# Binder mutations against a Bacteroidota SnoaL-like protein

The target is a SnoaL-like domain-containing protein from Bacteroidota.

Target sequence: MTNKEIIRRGFERWARSEGSFFDLLADNVVWTITGNSPVSKTYTSKQAFITEVINPLNERFSKKITPELKGLFAEDDMVIALWHGTAVAKDGVPYDNMYSWYMKMEHGKITEVIAFFDTIEFTDIWNRIDITGVK

Starting minibinder sequence: MAELSERERELAREFLRYLRLRKEFFEAQEELLQQYSSNGISFAEVLKQFQKIQRRYERRARRVFRRMERLRRR

Folding the sequences together gives this model.
């Protein structure tokens, strides 16, 4: 299976709620979130990224992100995905964002990511929804 | 009597400006990826151009947000 096909299947399964896209991450993935947001930095493991970004973000949603793949390009060990994510925040306000993920592939796993998205939209939901008392 | 106050109309105009900036940002990303797939520009160049697009969007959008915050406090 090509790197492009692995990533496409990951998005398709995510969209159908049939699995976590992040199962494709190597345990030692290096994930860089670009721009200026509360989470914009480099994470050096899957667990750090999931714990510090994905889990807290999901806690802010009443309907988690559903992805729609808009473009998928691959060359050598790199895959670029452009995708549109939609969700509903716990206060009922819609969230939508366009993501560009630049992924380096090794042995069917993602080992490096550089992520671009609308950091203004992200920062708004991150700061607006309080999860400090959530269990 | 106006249905919206002057402040409310100004906020609406700023919000529309923000939505236009977001649309331009999303369209620029799509166009860049089409150029990559069509013209074979280098991966390093694509990343560099994406960083530039994002910085421009954040700068312009941040100014709009600051104006909106000032308007809400009046």
């Amino acid at each position: 299976m090509t790197n492009k096909e692995i990533i496409r299947r990951g998005f398709e399964r995510w969209a159908r709620s049939e699995g976590s896209f992040f199962d494709l991450l190597a345990d030692n993935v290096v994930w860089t979130i670009t721009g200026n947001s509360p989470v914009s930095k480099t994470y050096t493991s899957k667990q750090a990224f999931i714990t510090e970004v994905i889990n807290p973000l999901n806690e802010r949603f009443s309907k988690k992100i559903t992805p729609e793949l808009k473009g998928l390009f691959a060359e050598d060990d790199m895959v670029i995905a452009l995708w549109h994510g939609t969700a509903v925040a716990k206060d009922g306000v819609p969230y939508d964002n366009m993501y560009s993920w630049y992924m380096k592939m090794e042995h069917g796993k993602i080992t490096e990511v550089i992520a671009f998205f609308d950091t203004i939209e992200f920062t708004d939901i991150w700061n607006r929804i309080d999860i400090t008392g959530v269990k | 009597m106006a249905e919206l106050s002057e402040r409310e109309r100004e906020l609406a105009r700023e919000f529309l400006r923000y939505l236009r900036l977001r649309k331009e940002f999303f369209e620029a990303q799509e166009e860049l990826l089409q150029q990559y797939s069509s013209n074979g520009i280098s991966f390093a160049e694509v990343l560099k151009q994406f960083q530039k697009i994002q910085r421009r969007y954040e700068r312009r959008a941040r100014r709009v947000f600051r104006r909106m915050e000032r308007l809400r406090r009046r």

All structures and binding outcomes here are computed predictions, with no affinity measurements behind them.

## Trial 1: phenylalanine 25 to lysine, leucine 33 to valine, tyrosine 36 to tryptophan

With these mutations in its first helix, the binder ranks lower than the starting design, which remains the template. In the template, binder Phe25 lies against target Phe117 and Asp118, and Leu33 covers target Phe73, Ile80 and Leu82. Binder Tyr36 meets target Phe73 and Ile80 and hydrogen-bonds to Glu75. The variant cannot be placed reliably, so its contacts are unknown. A new charge and altered shapes may disrupt this largely nonpolar face, but the effects cannot be separated.

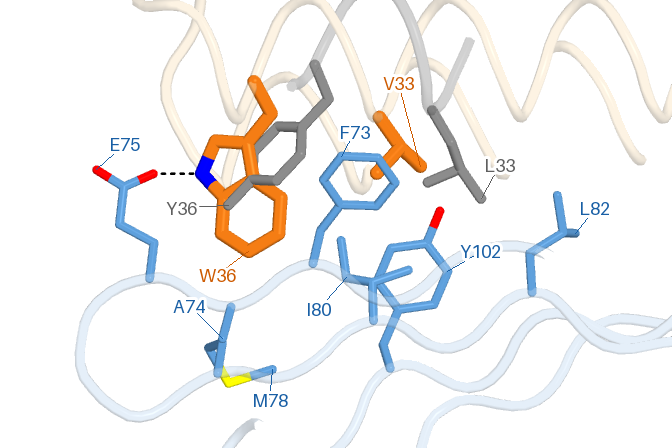
Binder tyrosine 36 to tryptophan and leucine 33 to valine near target Phe73, Glu75, Ile80 and Leu82, with old side chains gray, new ones orange and target residues blue. Only one of the repeated predictions is pictured each time, with dashes for its possible hydrogen bonds; the discussion ignores those that don't recur across predictions.

## Trial 2: tyrosine 57 to phenylalanine

This mutation in the binder's second helix is predicted to stabilize the complex, and the variant becomes the template. Removing the hydroxyl costs a hydrogen bond to target Asp118, but the ring stays against Asp118 and Ile120. Binder Arg22 gains a salt bridge to target Glu121, and binder Ala61 reaches target Ile120. The ring's packing appears to matter more than the hydrogen bond, which may not repay the cost of taking the hydroxyl out of water.

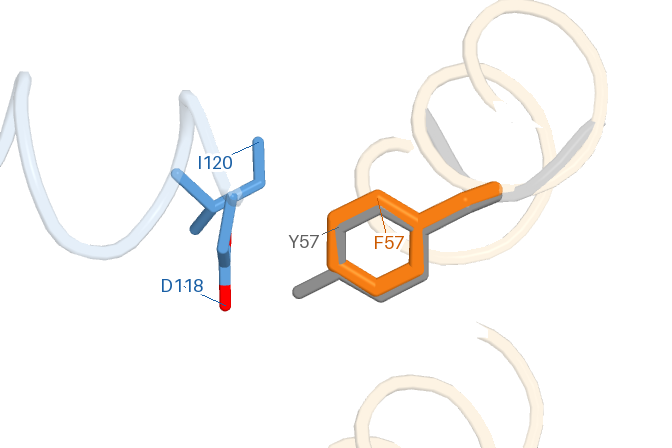
Binder tyrosine 57 to phenylalanine, with target Asp118 and Ile120.

## Trial 3: leucine 33 to alanine, serine 37 to valine, glutamine 51 to arginine

Computed binding goes up, and all three mutations enter the template. On the binder's first helix, Ala33 keeps leucine's contacts with target Phe73 and Ile80, gives up Leu82 and adds a backbone hydrogen bond to Tyr102. Binder Val37 touches target Glu75 as well as Phe73, which serine already met. On the second helix, Arg51 only grazes target Phe116, where glutamine rested.

Binder Gln34 and Tyr36 pick up target Phe73 and Met78, respectively, although some contacts elsewhere lapse, including the bridge to target Glu121. The smaller residue at 33 may let the helix settle closer, but no single mutation can be credited.

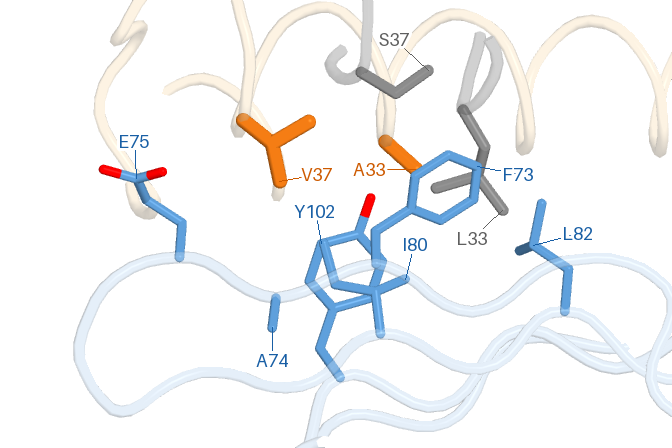
Binder leucine 33 to alanine and serine 37 to valine, with target Phe73, Glu75, Ile80, Leu82 and Tyr102.

## Trial 4: glutamate 58 to glutamine

The variant ranks far lower and is discarded. Glu58, on the binder's second helix, fits against the target loop at Gly35 and Asn36, hydrogen-bonding to the Asn36 backbone and to Thr119. With glutamine, no dependable binding geometry emerges. The side chains are nearly the same size, so the result suggests that this site needs the charge or hydrogen-bond acceptors of a carboxylate.

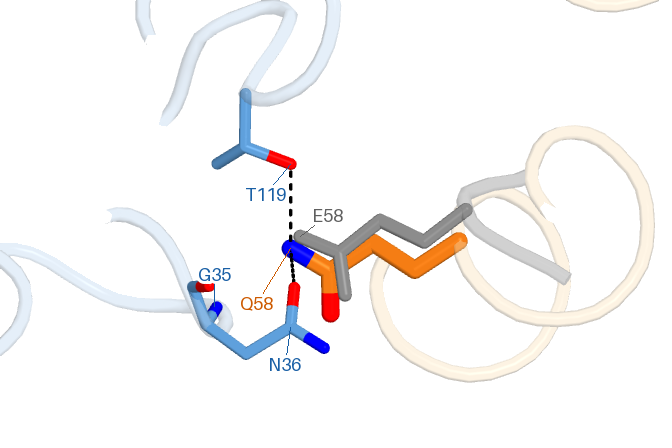
Binder glutamate 58 to glutamine, with target Gly35, Asn36 and Thr119.

## Trial 5: phenylalanine 50 to asparagine

The modelled interaction gets stronger, making this variant the template. Phe50, on the binder's second helix, contacts target Tyr102 and Phe116, whereas asparagine retains only Phe116. Binder Gln29 also reaches target Phe116, while binder Ala33 loses its hydrogen bond to target Tyr102 and binder Gln54 leaves target Thr34. Relief of crowding among aromatic rings is possible, but the contacts do not clearly explain the gain.

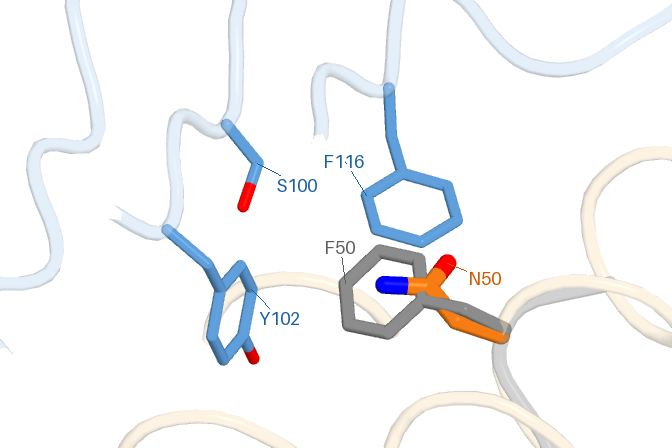
Binder phenylalanine 50 to asparagine, with target Ser100, Tyr102 and Phe116.

## Trial 6: arginine 62 to asparagine

Computed binding stays about level, and the template is kept. Arg62, on the binder's second helix, only brushes target Asn36 and Ile120, and asparagine brushes Ile120 alone. Elsewhere, binder Gln29 gains a hydrogen bond to target Ser100, and binder Arg22 lies less snugly against target Asp118. Position 62 seems too peripheral to contribute much.

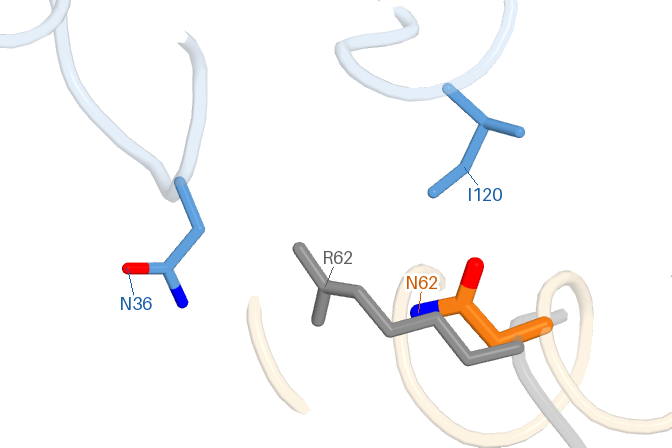
Binder arginine 62 to asparagine, with target Asn36 and Ile120.

## Trial 7: tyrosine 36 to phenylalanine

The variant ranks about the same and is not adopted. Either ring at this position on the binder's first helix rests against target Glu75, Met78 and Ile80, and the hydrogen bond from binder Gln29 to target Ser100 appears again. Binder Tyr36 no longer hydrogen-bonds to target Glu75 in the current template, which may explain why its hydroxyl is dispensable.

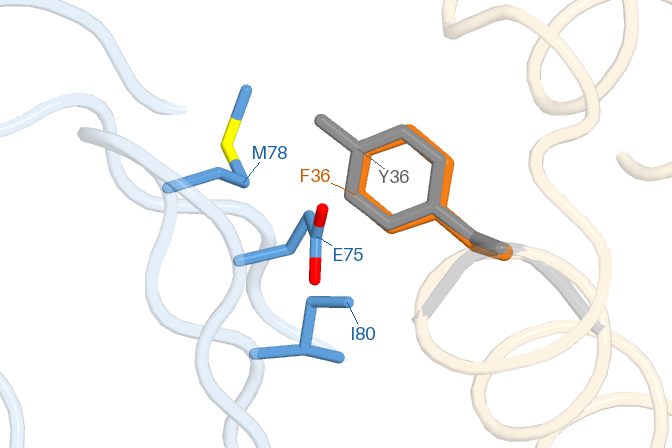
Binder tyrosine 36 to phenylalanine, with target Glu75, Met78 and Ile80.

## Trial 8: arginine 22 to threonine, glutamine 29 to histidine, glutamate 58 to aspartate

Together these mutations are predicted to diminish binding, so the template stands. Arg22, on the binder's first helix, forms salt bridges with target Asp96 and Asp118 and hydrogen-bonds to the Asp96 backbone; threonine makes no lasting contact. Binder His29 preserves glutamine's contacts with target Ser100 and Phe116. Binder Asp58 loses glutamate's hydrogen bonds and merely skims target Thr119 and Ile120.

New contacts from binder Phe26 to target Lys70 and Leu82 do not compensate. The shorter side chains at 22 and 58 probably cannot reach their polar partners, though neither is tested alone.

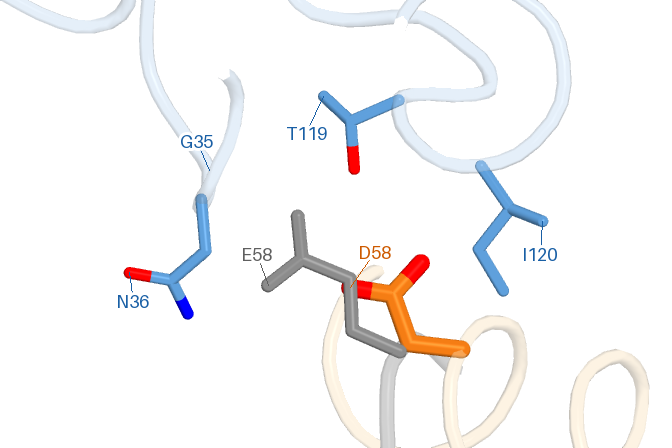
Binder glutamate 58 to aspartate, with target Gly35, Asn36, Thr119 and Ile120.

## Trial 9: arginine 62 to glutamate

Reversing this binder charge leaves the modelled interaction essentially unchanged, and the template is retained. Arginine's marginal contacts with target Asn36 and Ile120 give way to no persistent contact at all, while binder Gln29 again hydrogen-bonds to target Ser100. Tolerance of either charge fits a position at the edge of the interface.

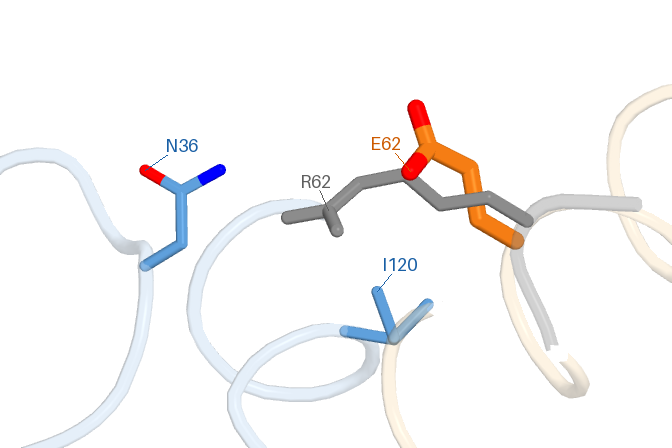
Binder arginine 62 to glutamate, with target Asn36 and Ile120.

## Trial 10: glutamate 58 to lysine

Computed binding goes down sharply, and the mutation is dropped. Binder Lys58 lies against target Ile120, without glutamate's hydrogen bonds to Asn36 and Thr119. Binder Gln54 loses target Gly35 and binder Gln29 loses target Phe116, while binder Phe26 gains target Lys70 and Leu82. Lysine's ammonium group cannot accept hydrogen bonds, which likely leaves this end of the helix poorly anchored.

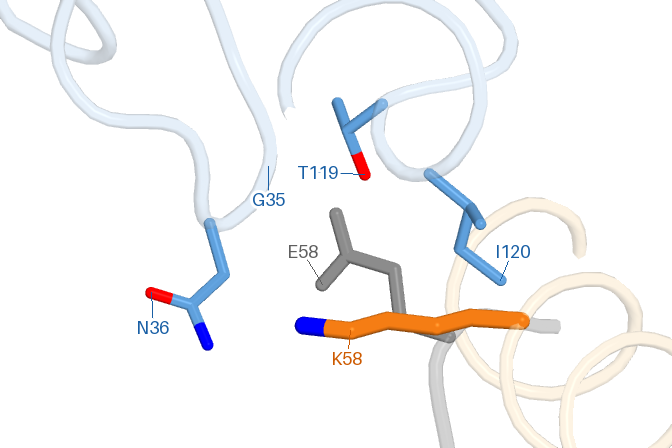
Binder glutamate 58 to lysine, with target Gly35, Asn36, Thr119 and Ile120.

## Trial 11: glutamine 54 to leucine

The mutation is predicted to boost binding and joins the template. Gln54, on the binder's second helix, touches target Gly35 and hydrogen-bonds to the Phe117 backbone. Leucine forfeits that bond but nestles against both Thr34 and Gly35. Binder Arg22 and Gln29 lose some packing with target Asp118 and Phe116, respectively. A nonpolar side chain of this shape may fit the loop better and be cheaper to bury than an amide.

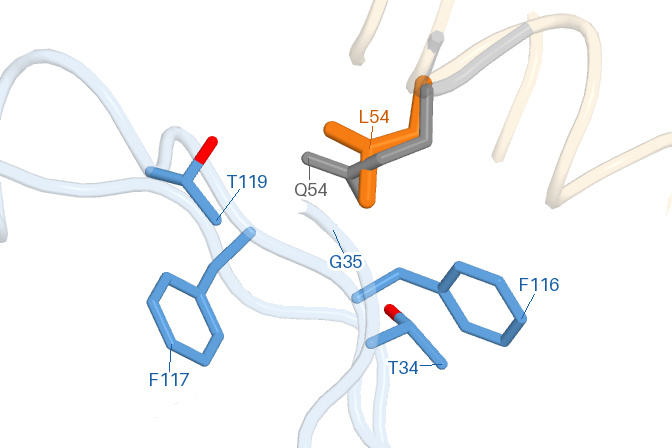
Binder glutamine 54 to leucine, with target Thr34, Gly35 and Phe117.

## Trial 12: glutamine 29 to tryptophan, glutamine 34 to arginine, arginine 62 to glycine

The combination makes little difference to the ranking and is not carried forward. On the binder's first helix, Trp29 trades glutamine's hydrogen bond to target Ser100 for wider contact across Ser100, Phe116 and Phe117. Binder Arg34 meets target Phe73 as glutamine did, and binder Gly62 remains marginal beside target Ile120.

Binder Tyr18 gains target Ile120, and binder Arg22 gains target Met98 and a salt bridge to Glu121. However, binder Phe25 loses target Phe117, and binder Phe43 loses target Tyr102 and Ile114. These changes may roughly cancel.

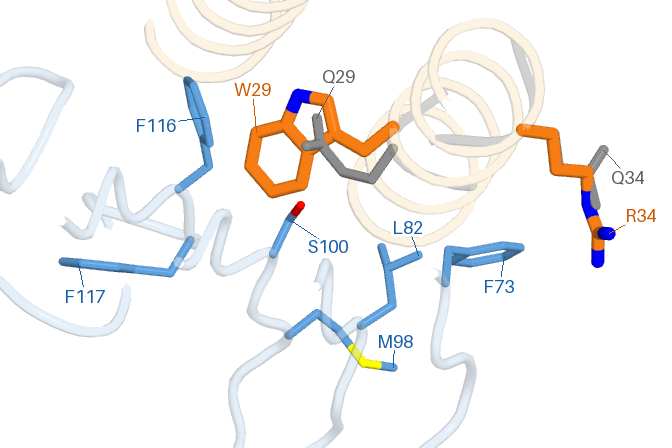
Binder glutamine 29 to tryptophan and glutamine 34 to arginine, with target Phe73, Ser100, Phe116 and Phe117.

## Trial 13: glutamate 58 to arginine

The modelled interaction gets much weaker, so the template keeps glutamate. Binder Arg58 contacts target Ile120 in place of the network with Gly35, Asn36 and Thr119. Farther away, binder Tyr18 loses its hydrogen bond to target Asp118, and binder Tyr36 and Phe43 lose target Glu75 and Met78, respectively. As with lysine, a long cationic side chain appears unable to stand in for the carboxylate.

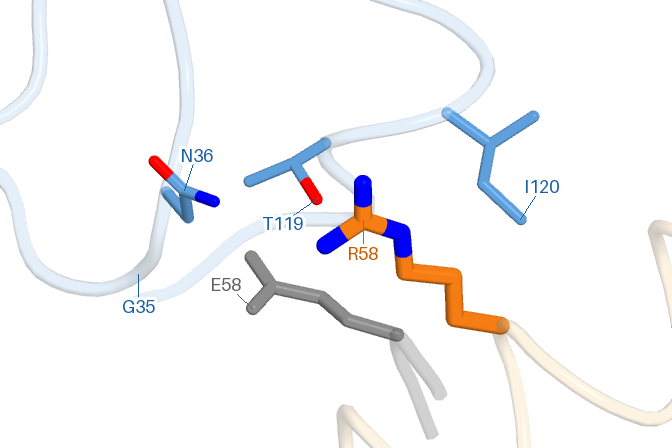
Binder glutamate 58 to arginine, with target Gly35, Asn36, Thr119 and Ile120.

## Trial 14: leucine 47 to valine

Predicted binding holds roughly steady, and the template is unchanged. Leu47, on the binder's second helix, spans target Ile114 and Phe116, while the shorter valine reaches only Ile114. Binder Arg62 moves against target Ile120. Nonpolar contact with Ile114 may be enough at position 47.

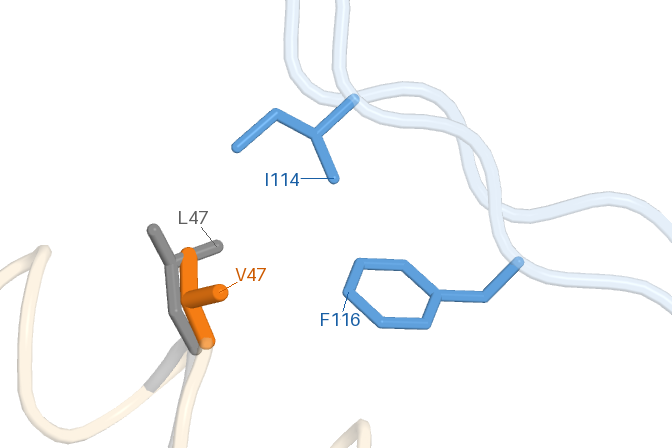
Binder leucine 47 to valine, with target Ile114 and Phe116.

## Trial 15: glutamate 30 to aspartate

The variant ranks alongside the template and does not replace it. At this position on the binder's first helix, both acids touch target Leu82 without forming a hydrogen bond or salt bridge to the target. With no polar partner to reach, side-chain length seems to matter little.

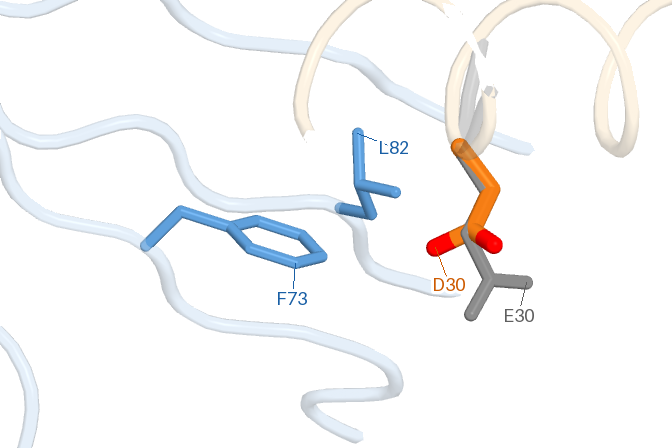
Binder glutamate 30 to aspartate, with target Phe73 and Leu82.

## Trial 16: leucine 54 to phenylalanine

This mutation is predicted to destabilize the complex greatly and is set aside. Binder Leu54 sits against target Thr34 and Gly35, whereas the ring contacts Gly35 and Thr119. Neighboring binder Glu58 loses its contact with target Gly35 and its hydrogen bond to the Asn36 backbone, and binder Tyr36 leaves target Glu75. The ring is probably too bulky, displacing the glutamate from the loop.

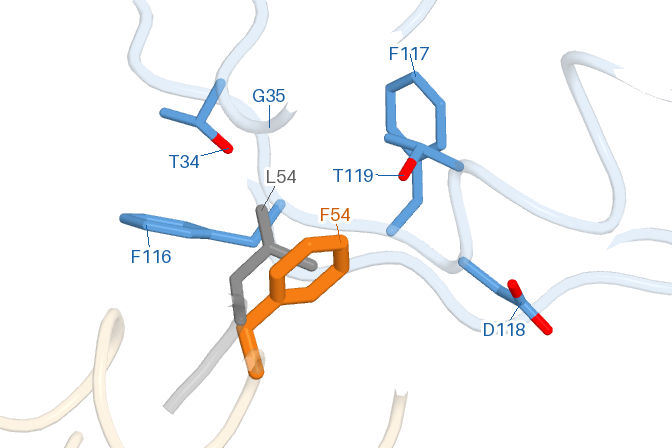
Binder leucine 54 to phenylalanine, with target Thr34, Gly35 and Thr119.

## Trial 17: arginine 22 to methionine, leucine 54 to isoleucine, alanine 61 to valine

Computed binding goes down steeply, and none of the mutations is kept. Binder Met22 touches target Met98 but lacks arginine's bonds to Asp96 and Asp118. Binder Ile54 meets target Phe117 instead of Thr34 and Gly35. On the second helix, Val61 loses even alanine's faint contact with target Ile120.

The binder appears to shift: its Phe25 moves from target Phe117 to Met98, its Tyr18 releases target Asp118, and its Glu58 leaves target Gly35 while gaining a hydrogen bond to the Thr119 backbone. Lost salt bridges and altered branching at 54 could both contribute.

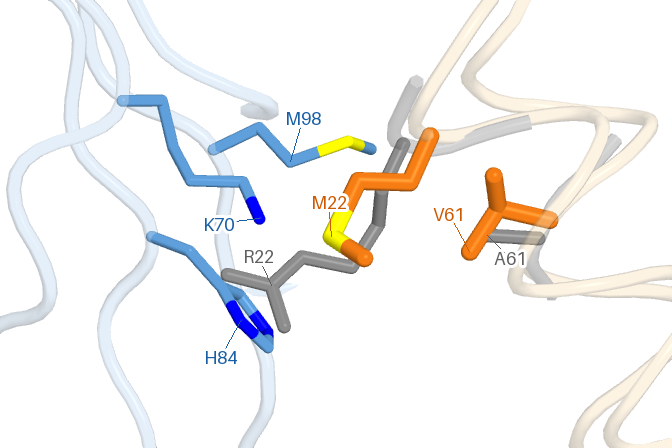
Binder arginine 22 to methionine and alanine 61 to valine, with target Lys70, His84 and Met98 and the old binder laid onto the new pose.

## Trial 18: arginine 22 to leucine, phenylalanine 26 to leucine, valine 37 to phenylalanine

With these first-helix mutations the binder ranks far lower, and the template stays. Before the change, binder Arg22 pairs with target Asp96 and Asp118, binder Phe26 rests on target Met98, and binder Val37 meets target Phe73 and Glu75. The variant's placement is too uncertain to assign contacts. Leucine cannot form salt bridges, and a ring at 37 may crowd the target, but the cause is not isolated.

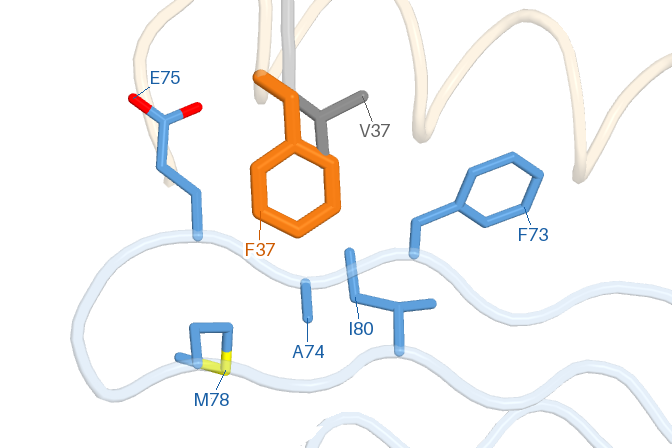
Binder valine 37 to phenylalanine, with target Phe73, Glu75, Met78 and Ile80.

## Final design

The best design is the template from trial 11, which ranks far higher than the start and has a confidently predicted interface. It carries leucine 33 to alanine, serine 37 to valine, phenylalanine 50 to asparagine, glutamine 51 to arginine, glutamine 54 to leucine and tyrosine 57 to phenylalanine.

Final sequence: MAELSERERELAREFLRYLRLRKEFFEAQEELAQQYVSNGISFAEVLKQNRKILRRFERRARRVFRRMERLRRR

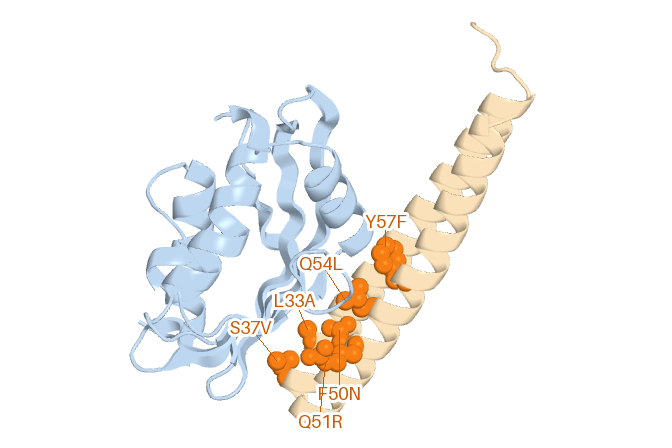
The whole final complex, with the target pale blue, the binder pale orange and side chains that differ from the start as orange spheres.

## What the target wants from a binder

The predictions most clearly favor glutamate at binder position 58, hydrogen-bonded to target Asn36 and Thr119. Glutamine, lysine and arginine each rank far lower, and aspartate loses the bonds. They also favor keeping binder Arg22 paired with target Asp96 and Asp118, although its replacements occur only in combinations.

Near the Glu58 anchor, the predictions prefer leucine at binder position 54, against target Thr34 and Gly35, and phenylalanine over tyrosine at 57, beside target Asp118. Asparagine outranks phenylalanine at binder position 50, next to target Phe116.

The remaining modelled interface is largely nonpolar. Binder Phe25 and Phe26 cover target Phe117 and Met98, while binder Phe43, Val46 and Leu47 occupy the strand surface around target Tyr102 and Ile114. Binder Ala33 and Val37, favored as part of one combination, flank an aromatic ring at 36 over target Phe73, Glu75, Met78 and Ile80.

Binder positions 30, 36 and 47 tolerate the conservative changes tried, and 62 accepts either charge. The predictions argue against replacing Glu58, putting phenylalanine at 54 and, less directly, removing the positive charge at 22.